The target is a putative pterin-4-alpha-carbinolamine dehydratase from Rhodospirillales.

Target sequence: MTPQAPTMQELAGKTCEPCRGGIPPMDRAMASSYLVQVPGWALKEDPDRIERDFKFPDFVQAQAFANQVGDLCEAEGHHAEIRFGWGHCSVAFWTHKIRGLHENDFVMAAKVNGLAEAPSVPASVGTSPPPYVQGA

Starting nanobody, numbered sequentially rather than by an antibody scheme: QVQLVESGGGLVQAGDSLRLSCAASGRTNSAIEMGWFRQAPGKERERVASIRTVGGDTDYADSVKGRFTISRDNAKRTLYLQMNTLKPEDTAVYYCAAVYVLNKYYWGQGTQVTVSS

In silico complex, binder last:
């Protein structure tokens, strides 16, 4: 049995490692084992990438999701191609420096899946008043 | 960057209503969820109500269900909390919050609500 890729939970908990290039992209067998761990994503070509389409009732909700993915990408330092329109948002990952797939792409896919199922705000957050926060 | 400014607090009598407003500016359309929290002296800050940006699902603390309603006006970038049938137990500082990816919270300064018997 081929060594199993990290689970979706394990992938979502990782931090993207900077990719310096000079390594080959994942082969199809390795990519397929990782793909099983990120439901809803599909392997695509030209470029070799993973992609998932998300559906929404209208444009505003698709745009909100696209913006949430953008914030996640910026925080992780690994960026998607994002397309959205009325009722849909498509998210694609690949690693440009190796012109193919890297574990980081699947880490990001797992985190994006988590956005769709993000937990509710907790019932309490402590006793200290927060500092007043104005955006920078 | 996000700025949140609460208003609408005050001193009222038990049974009265108040509507709190939270004016939001900056990158508010990418928040995962927004909500109202409250804190009485010596107690933990507790969630009162929340609303998810995508899908609009709401959640309420048991103590306010049926009395409080959270809503959002996207055009005005304003979050509301309609508080009906107020009780002395509702006395607290009320805070608006916006939650972003990686559990990053932004908070307003808070508005005092005092409900007298």
């Amino acid at each position: 049995m081929t060594p199993q890729a990290p689970t979706m939970q394990e992938l979502a908990g990782k931090t993207c490692e900077p990719c310096r290039g000079g390594i080959p992209p994942m082969d199809r067998a390795m990519a397929s084992s990782y793909l099983v761990q990120v439901p809803g994503w599909a392997l695509k070509e030209d470029p070799d990438r993973i992609e998932r389409d998300f559906k929404f009732p209208d444009f505003v909700q698709a745009q909100a999701f696209a913006n949430q993915v953008g914030d996640l990408c910026e925080a992780e330092g690994h960026h998607a191609e994002i397309r959205f329109g009325w009722g849909h948002c498509s998210v694609a990952f690949w690693t440009h420096k190796i012109r193919g797939l890297h574990e980081n792409d699947f880490v990001m896919a797992a985190k994006v899946n988590g956005l769709a199922e993000a937990p509710s705000v907790p019932a309490s957050v402590g006793t200290s008043p927060p500092p007043y926060v104005q955006g920078a | 960057q996000v700025q949140l400014v609460e208003s609408g607090g005050g001193l009222v009598q038990a049974g009265d209503s108040l509507r709190l407003s939270c004016a939001a500016s900056g990158r508010t359309n990418s928040a995962i969820e927004m909500g109202w929290f409250r804190q009485a002296p010596g107690k933990e800050r507790e969630r009162v109500a929340s609303i998810r940006t995508v899908g609009g699902d709401t959640d309420y603390a048991d103590s306010v269900k049926g009395r409080f309603t959270i809503s959002r006006d996207n055009a005005k970038r304003t979050l509301y909390l309609q508080m009906n049938t107020l009780k002395p137990e509702d006395t607290a500082v009320y805070y608006c919050a916006a939650v972003y990816v990686l559990n990053k919270y932004y908070w307003g300064q808070g508005t005092q609500v005092t409900v007298s018997s």

All structures and binding effects here are computed predictions that experiments would have to confirm.

The first design makes I32Y in the nanobody's CDR1, where the isoleucine rests against target Q68. Predicted affinity falls. The model cannot place this variant reliably, so there are no new contacts to interpret, though the ring may be too bulky here. The starting sequence remains the current lead.

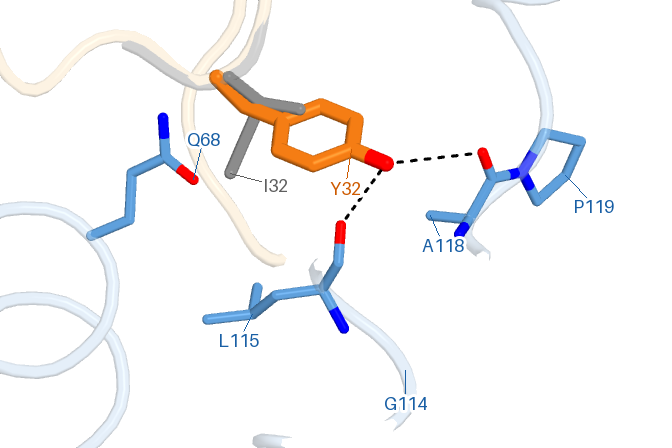
I32Y, with the old side chain gray, the new one orange, and target Q68, L115, A118 and P119 blue. Only one of the repeated predictions is pictured each time, with dashes for its possible hydrogen bonds; the discussion ignores those that don't recur across predictions.

Next comes S30H+T53I. S30 in CDR1 touches target N67 and hydrogen-bonds to D71, while T53 in CDR2 only grazes target A64 and Q68. By the model, this design is more likely to bind, and it becomes the current lead. Histidine keeps the serine's interactions and also lies against target D71, while isoleucine stays in light contact, now with target Q61 too. Fuller coverage of this helix may help, but neither mutation is tested alone.

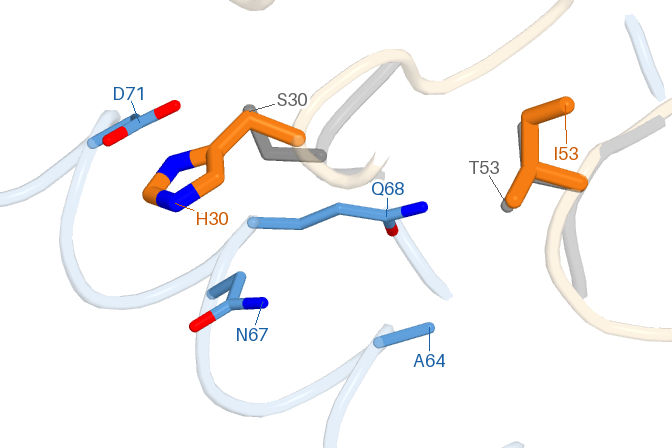
S30H+T53I beside target A64, N67, Q68 and D71.

E33K+Y105S changes a CDR1 glutamate that leans on target V121 and a CDR3 tyrosine that brushes target V121, P122 and V125. Predicted affinity falls below the current lead's. K33 hydrogen-bonds to the backbone of target P119, and S105 just reaches target V133. Framework residues E44 and Y95 lose their contacts with target T127 and P130, respectively, suggesting that the target's C-terminal loop sits less well along the nanobody.

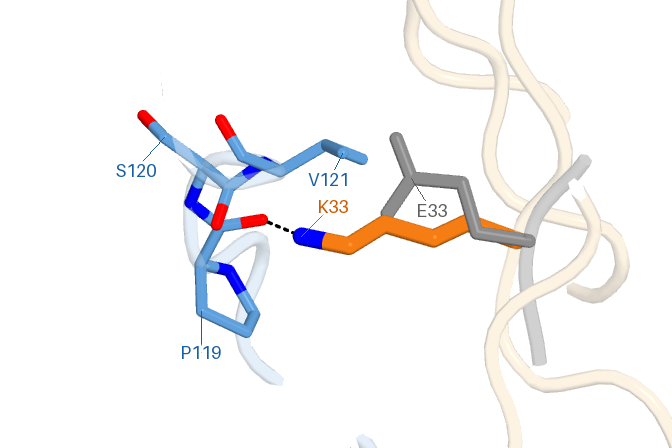
E33K with target P119, S120 and V121.

In R52F+V101E, the original CDR2 arginine hydrogen-bonds to the backbone of target L115 and touches A118, and the CDR3 valine sits against target D71 and L72. Predicted affinity falls sharply, and no dependable binding arrangement emerges. Either mutation could be responsible: phenylalanine cannot supply the arginine's hydrogen bond, and glutamate would bring negative charge close to target D71.

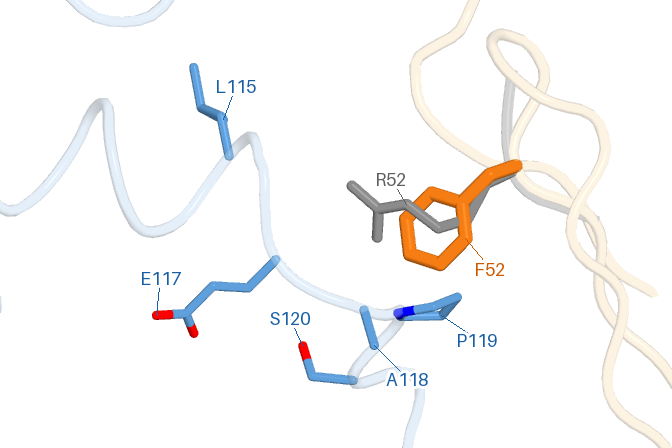
R52F laid onto the earlier design's pose, near target L115, E117, A118 and P119.

I53V+G55F alters two CDR2 positions. I53 lightly contacts target Q61, A64 and Q68, and the backbone of G55 hydrogen-bonds to target Q61. The model makes this variant less likely to bind. F55 reaches target F56, F65 and A116, and binder R52 gains a bond to the A116 backbone, but position 55 loses its hydrogen bond and V53 has no lasting contact. The added hydrophobic surface may not repay the loss of a backbone fit that glycine allows.

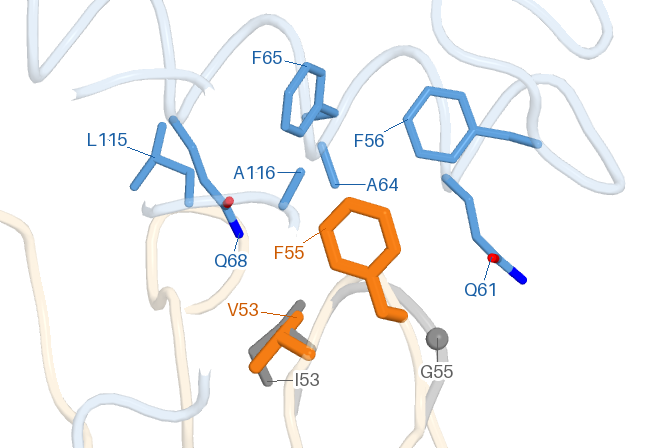
I53V+G55F among target F56, Q61, A64, F65 and A116.

Back in CDR1, R27Q+N29K replaces an arginine that forms a salt bridge with target D71 and an asparagine that skims target A64 and N67. The result is a large fall in predicted affinity. The complex is too uncertain to read, but glutamine cannot keep the salt bridge, and a lysine two positions along apparently does not stand in for it.

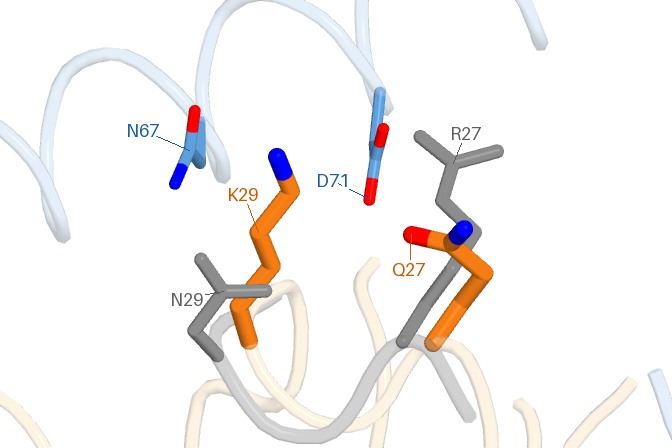
R27Q+N29K superimposed on the earlier design's pose, with target N67 and D71.

R27M+Y100W exchanges the same salt-bridging arginine, along with a CDR3 tyrosine at the fringe of target D71. Predicted affinity falls. M27 finds no stable partner, and W100 is as marginal as the tyrosine. Both designs lacking R27 lose ground, which suggests that its charge matters, although each carries a second mutation.

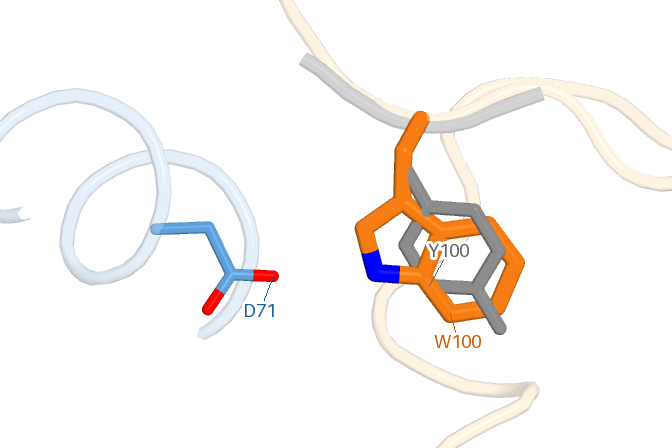
Y100W next to target D71.

I32Y is then tried on the current lead, which carries S30H+T53I and whose I32 touches target Q68 and L115. By the model, binding becomes less likely. Yet tyrosine keeps both contacts and hydrogen-bonds to the L115 backbone, while binder E33 and V99 gain contacts with target S120 and V121, respectively. These contacts do not explain the loss; accommodating the larger ring may carry a cost they do not show.

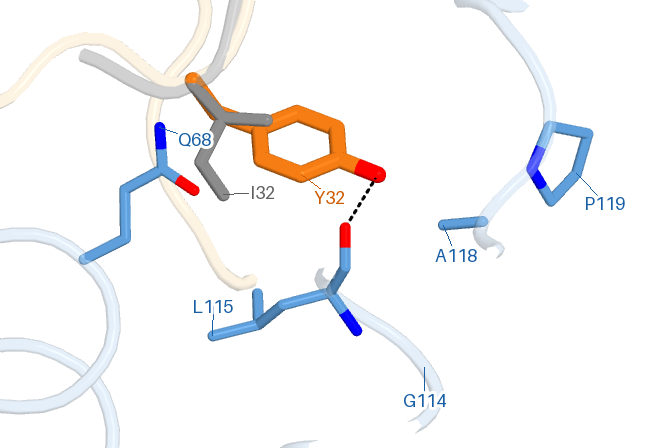
I32Y with target Q68, G114, L115, A118 and P119.

G26E+R52K pairs a change at a CDR1 glycine that has no regular target partner with one at the arginine that engages target L115 and A118. Predicted affinity falls. E26 remains unengaged, and K52 only brushes target A118, P119 and S120. Binder E33 gains a bond to the backbone of target V121, but R27 loses its salt bridge. Positive charge alone seems insufficient at position 52, although the new glutamate might also be distracting its neighbor R27.

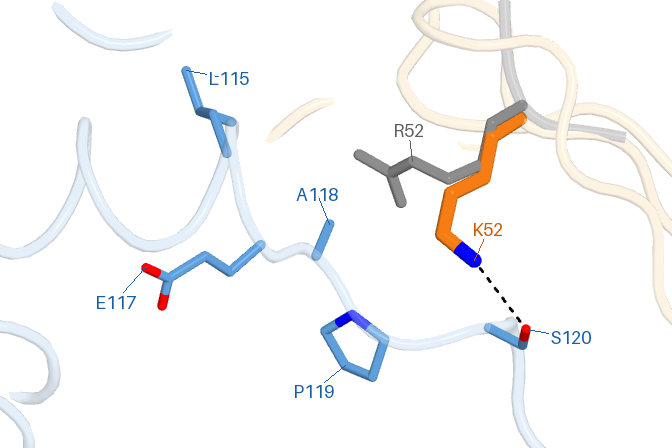
R52K facing target L115, A118, P119 and S120.

H30S+E33A restores serine where histidine meets target N67 and D71, and trims the glutamate lying against target V121. Predicted affinity is essentially unchanged, and the current lead stays. Serine still touches target N67 and bonds to D71, while alanine hardly reaches V121. Unless the two effects cancel, neither the histidine ring nor the glutamate contributes much, which leaves open a role for T53I in the earlier gain.

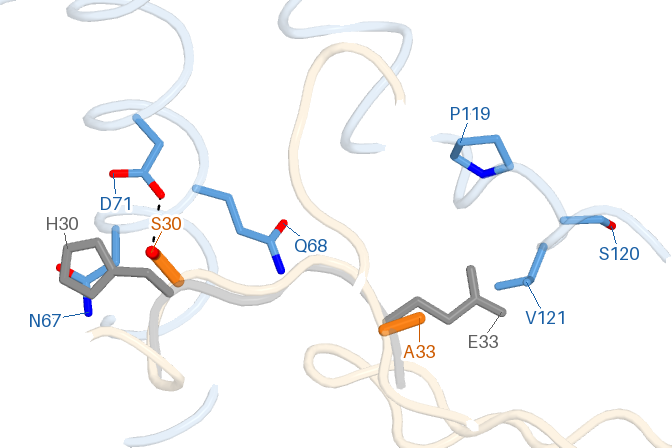
H30S+E33A with target N67, D71, S120 and V121.

R52I+Y105F replaces the arginine bonded to the backbone of target L115 and removes the hydroxyl from the tyrosine near target V121, P122 and V125. This design is less likely to bind, by the model. I52 keeps contact with target A118 but loses the hydrogen bond. F105 settles against target V121 and P122, and binder E33 gains a contact with target S120 and a bond to the V121 backbone. Losing the arginine plausibly outweighs these additions, as every design that replaces it suffers.

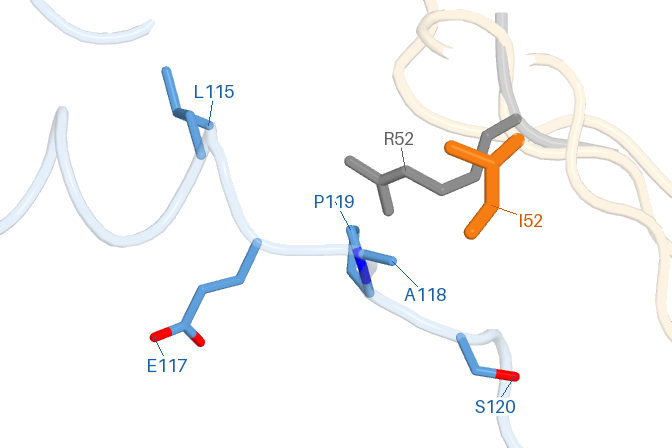
R52I alongside target L115, E117, A118 and P119.

In T28I+V101Y, the CDR1 threonine has no persistent target contact, and the valine lies against target D71 and L72. Predicted affinity rises, and both mutations pass into the current lead. Y101 extends along the helix, covering target L72, A75 and E76 and hydrogen-bonding to E76. A ring with a polar tip suits a hydrophobic patch bordered by an acid. Since I28 remains unengaged, tyrosine is the likelier contributor, though the pair is not separated.

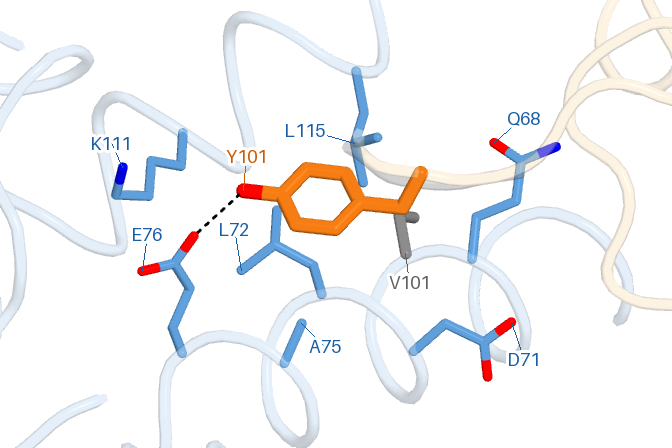
V101Y against target D71, L72, A75, E76 and L115.

Y100W+Y101L changes adjacent CDR3 tyrosines, the first glancing off target D71 and the second engaging target L72, A75 and E76. By the model, binding is far less likely, and the nanobody has no trustworthy placement. Leucine cannot hydrogen-bond to target E76, which may matter, but tryptophan could share the blame, since its earlier appearance also accompanies a loss.

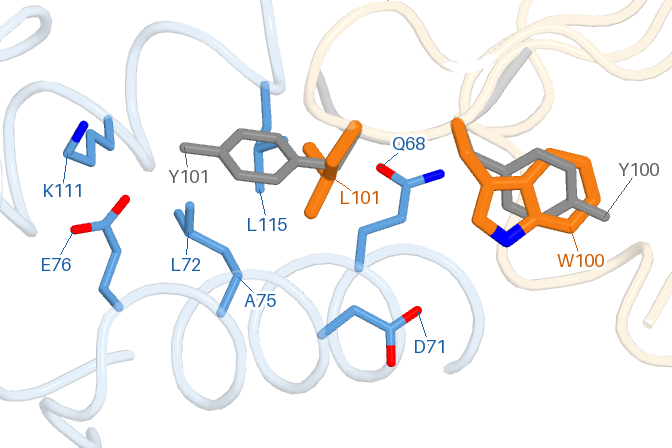
Y100W+Y101L near target D71, L72, A75 and E76.

E33D shortens by one methylene a side chain that now touches target S120 and V121. Predicted affinity rises, making this the current lead. D33 keeps only the V121 contact, but its neighbors adjust. Binder R47 bonds to the backbone of target V121, binder S50 meets that same valine, and R52 trades its bond to the backbone of target L115 for one to P119. The shorter acid probably lets the target loop settle more snugly. Size may not be the whole story, since the alanine design shows no gain.

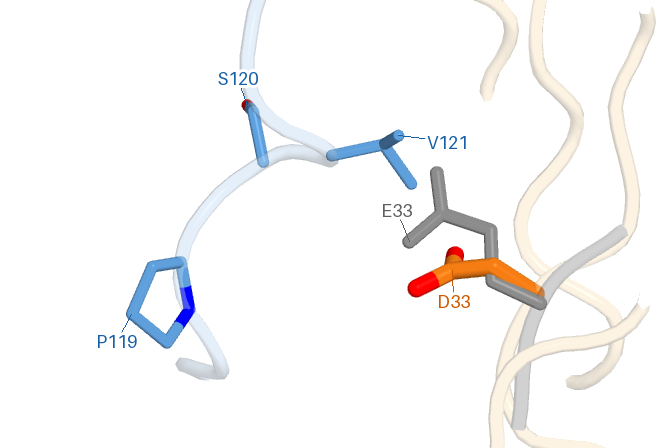
E33D beside target P119, S120 and V121.

I32Y+Y101V replaces the isoleucine against target Q68 and the tyrosine that now covers target L72, A75 and L115 and bonds to E76. Predicted affinity falls steeply. Y32 lies against target L115 and P119, and V101 touches target D71, L72 and L115 without the E76 bond. Binder R52 and L102 gain contacts, but the backbones of N29 and I53 lose their hydrogen bonds to target N67 and Q61. The ring at position 32 may shift the loops off the helix just as CDR3 gives up an anchor.

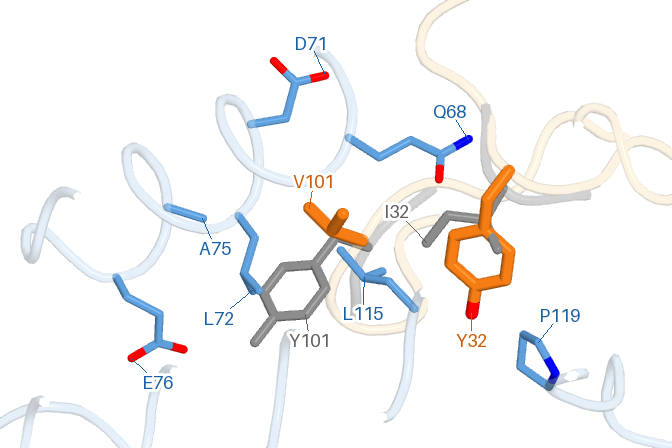
I32Y+Y101V with target Q68, L72, E76, L115 and P119.

The best design overall is T28I+S30H+E33D+T53I+V101Y. Its predicted affinity is far above that of the start, and its modelled interface is moderately confident.

Final sequence: QVQLVESGGGLVQAGDSLRLSCAASGRINHAIDMGWFRQAPGKERERVASIRIVGGDTDYADSVKGRFTISRDNAKRTLYLQMNTLKPEDTAVYYCAAVYYLNKYYWGQGTQVTVSS

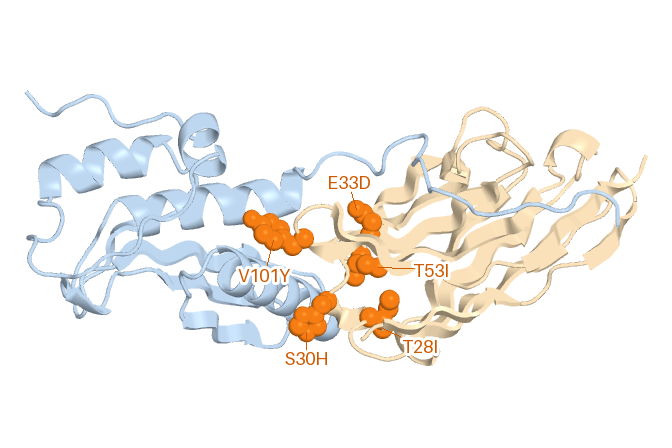
The whole final complex, with the target pale blue, the binder pale orange and the side chains that differ from the start as orange spheres.

Against this target, the predictions favor a binder that holds both the helix spanning Q61 to E76 and the C-terminal loop. On the helix, they favor arginine at binder position 27 and a hydrogen-bond donor, histidine or serine, at 30, both facing target D71. Tyrosine at 101 covers target L72 and A75 while reaching E76. Binder V54 meets the hydrophobic patch of target F56, A64 and F65, with I53 and G55 bonding to target Q61 through their backbones.

Along the loop, the predictions favor arginine at binder position 52 to bond to the target backbone, and a short aspartate at 33 beside target V121. Framework residues F37, E44, R45, R47 and W107 hold the stretch from target V121 onward, though none is tested by mutation. The clearest thing to avoid is tyrosine in place of binder I32. Paired mutations also argue against replacing R27, R52 or Y101, and against lysine at 33, phenylalanine at 55, tryptophan at 100 or an acid at 101. Extra contacts alone do not reliably raise predicted affinity, particularly when they cost an existing hydrogen bond or salt bridge.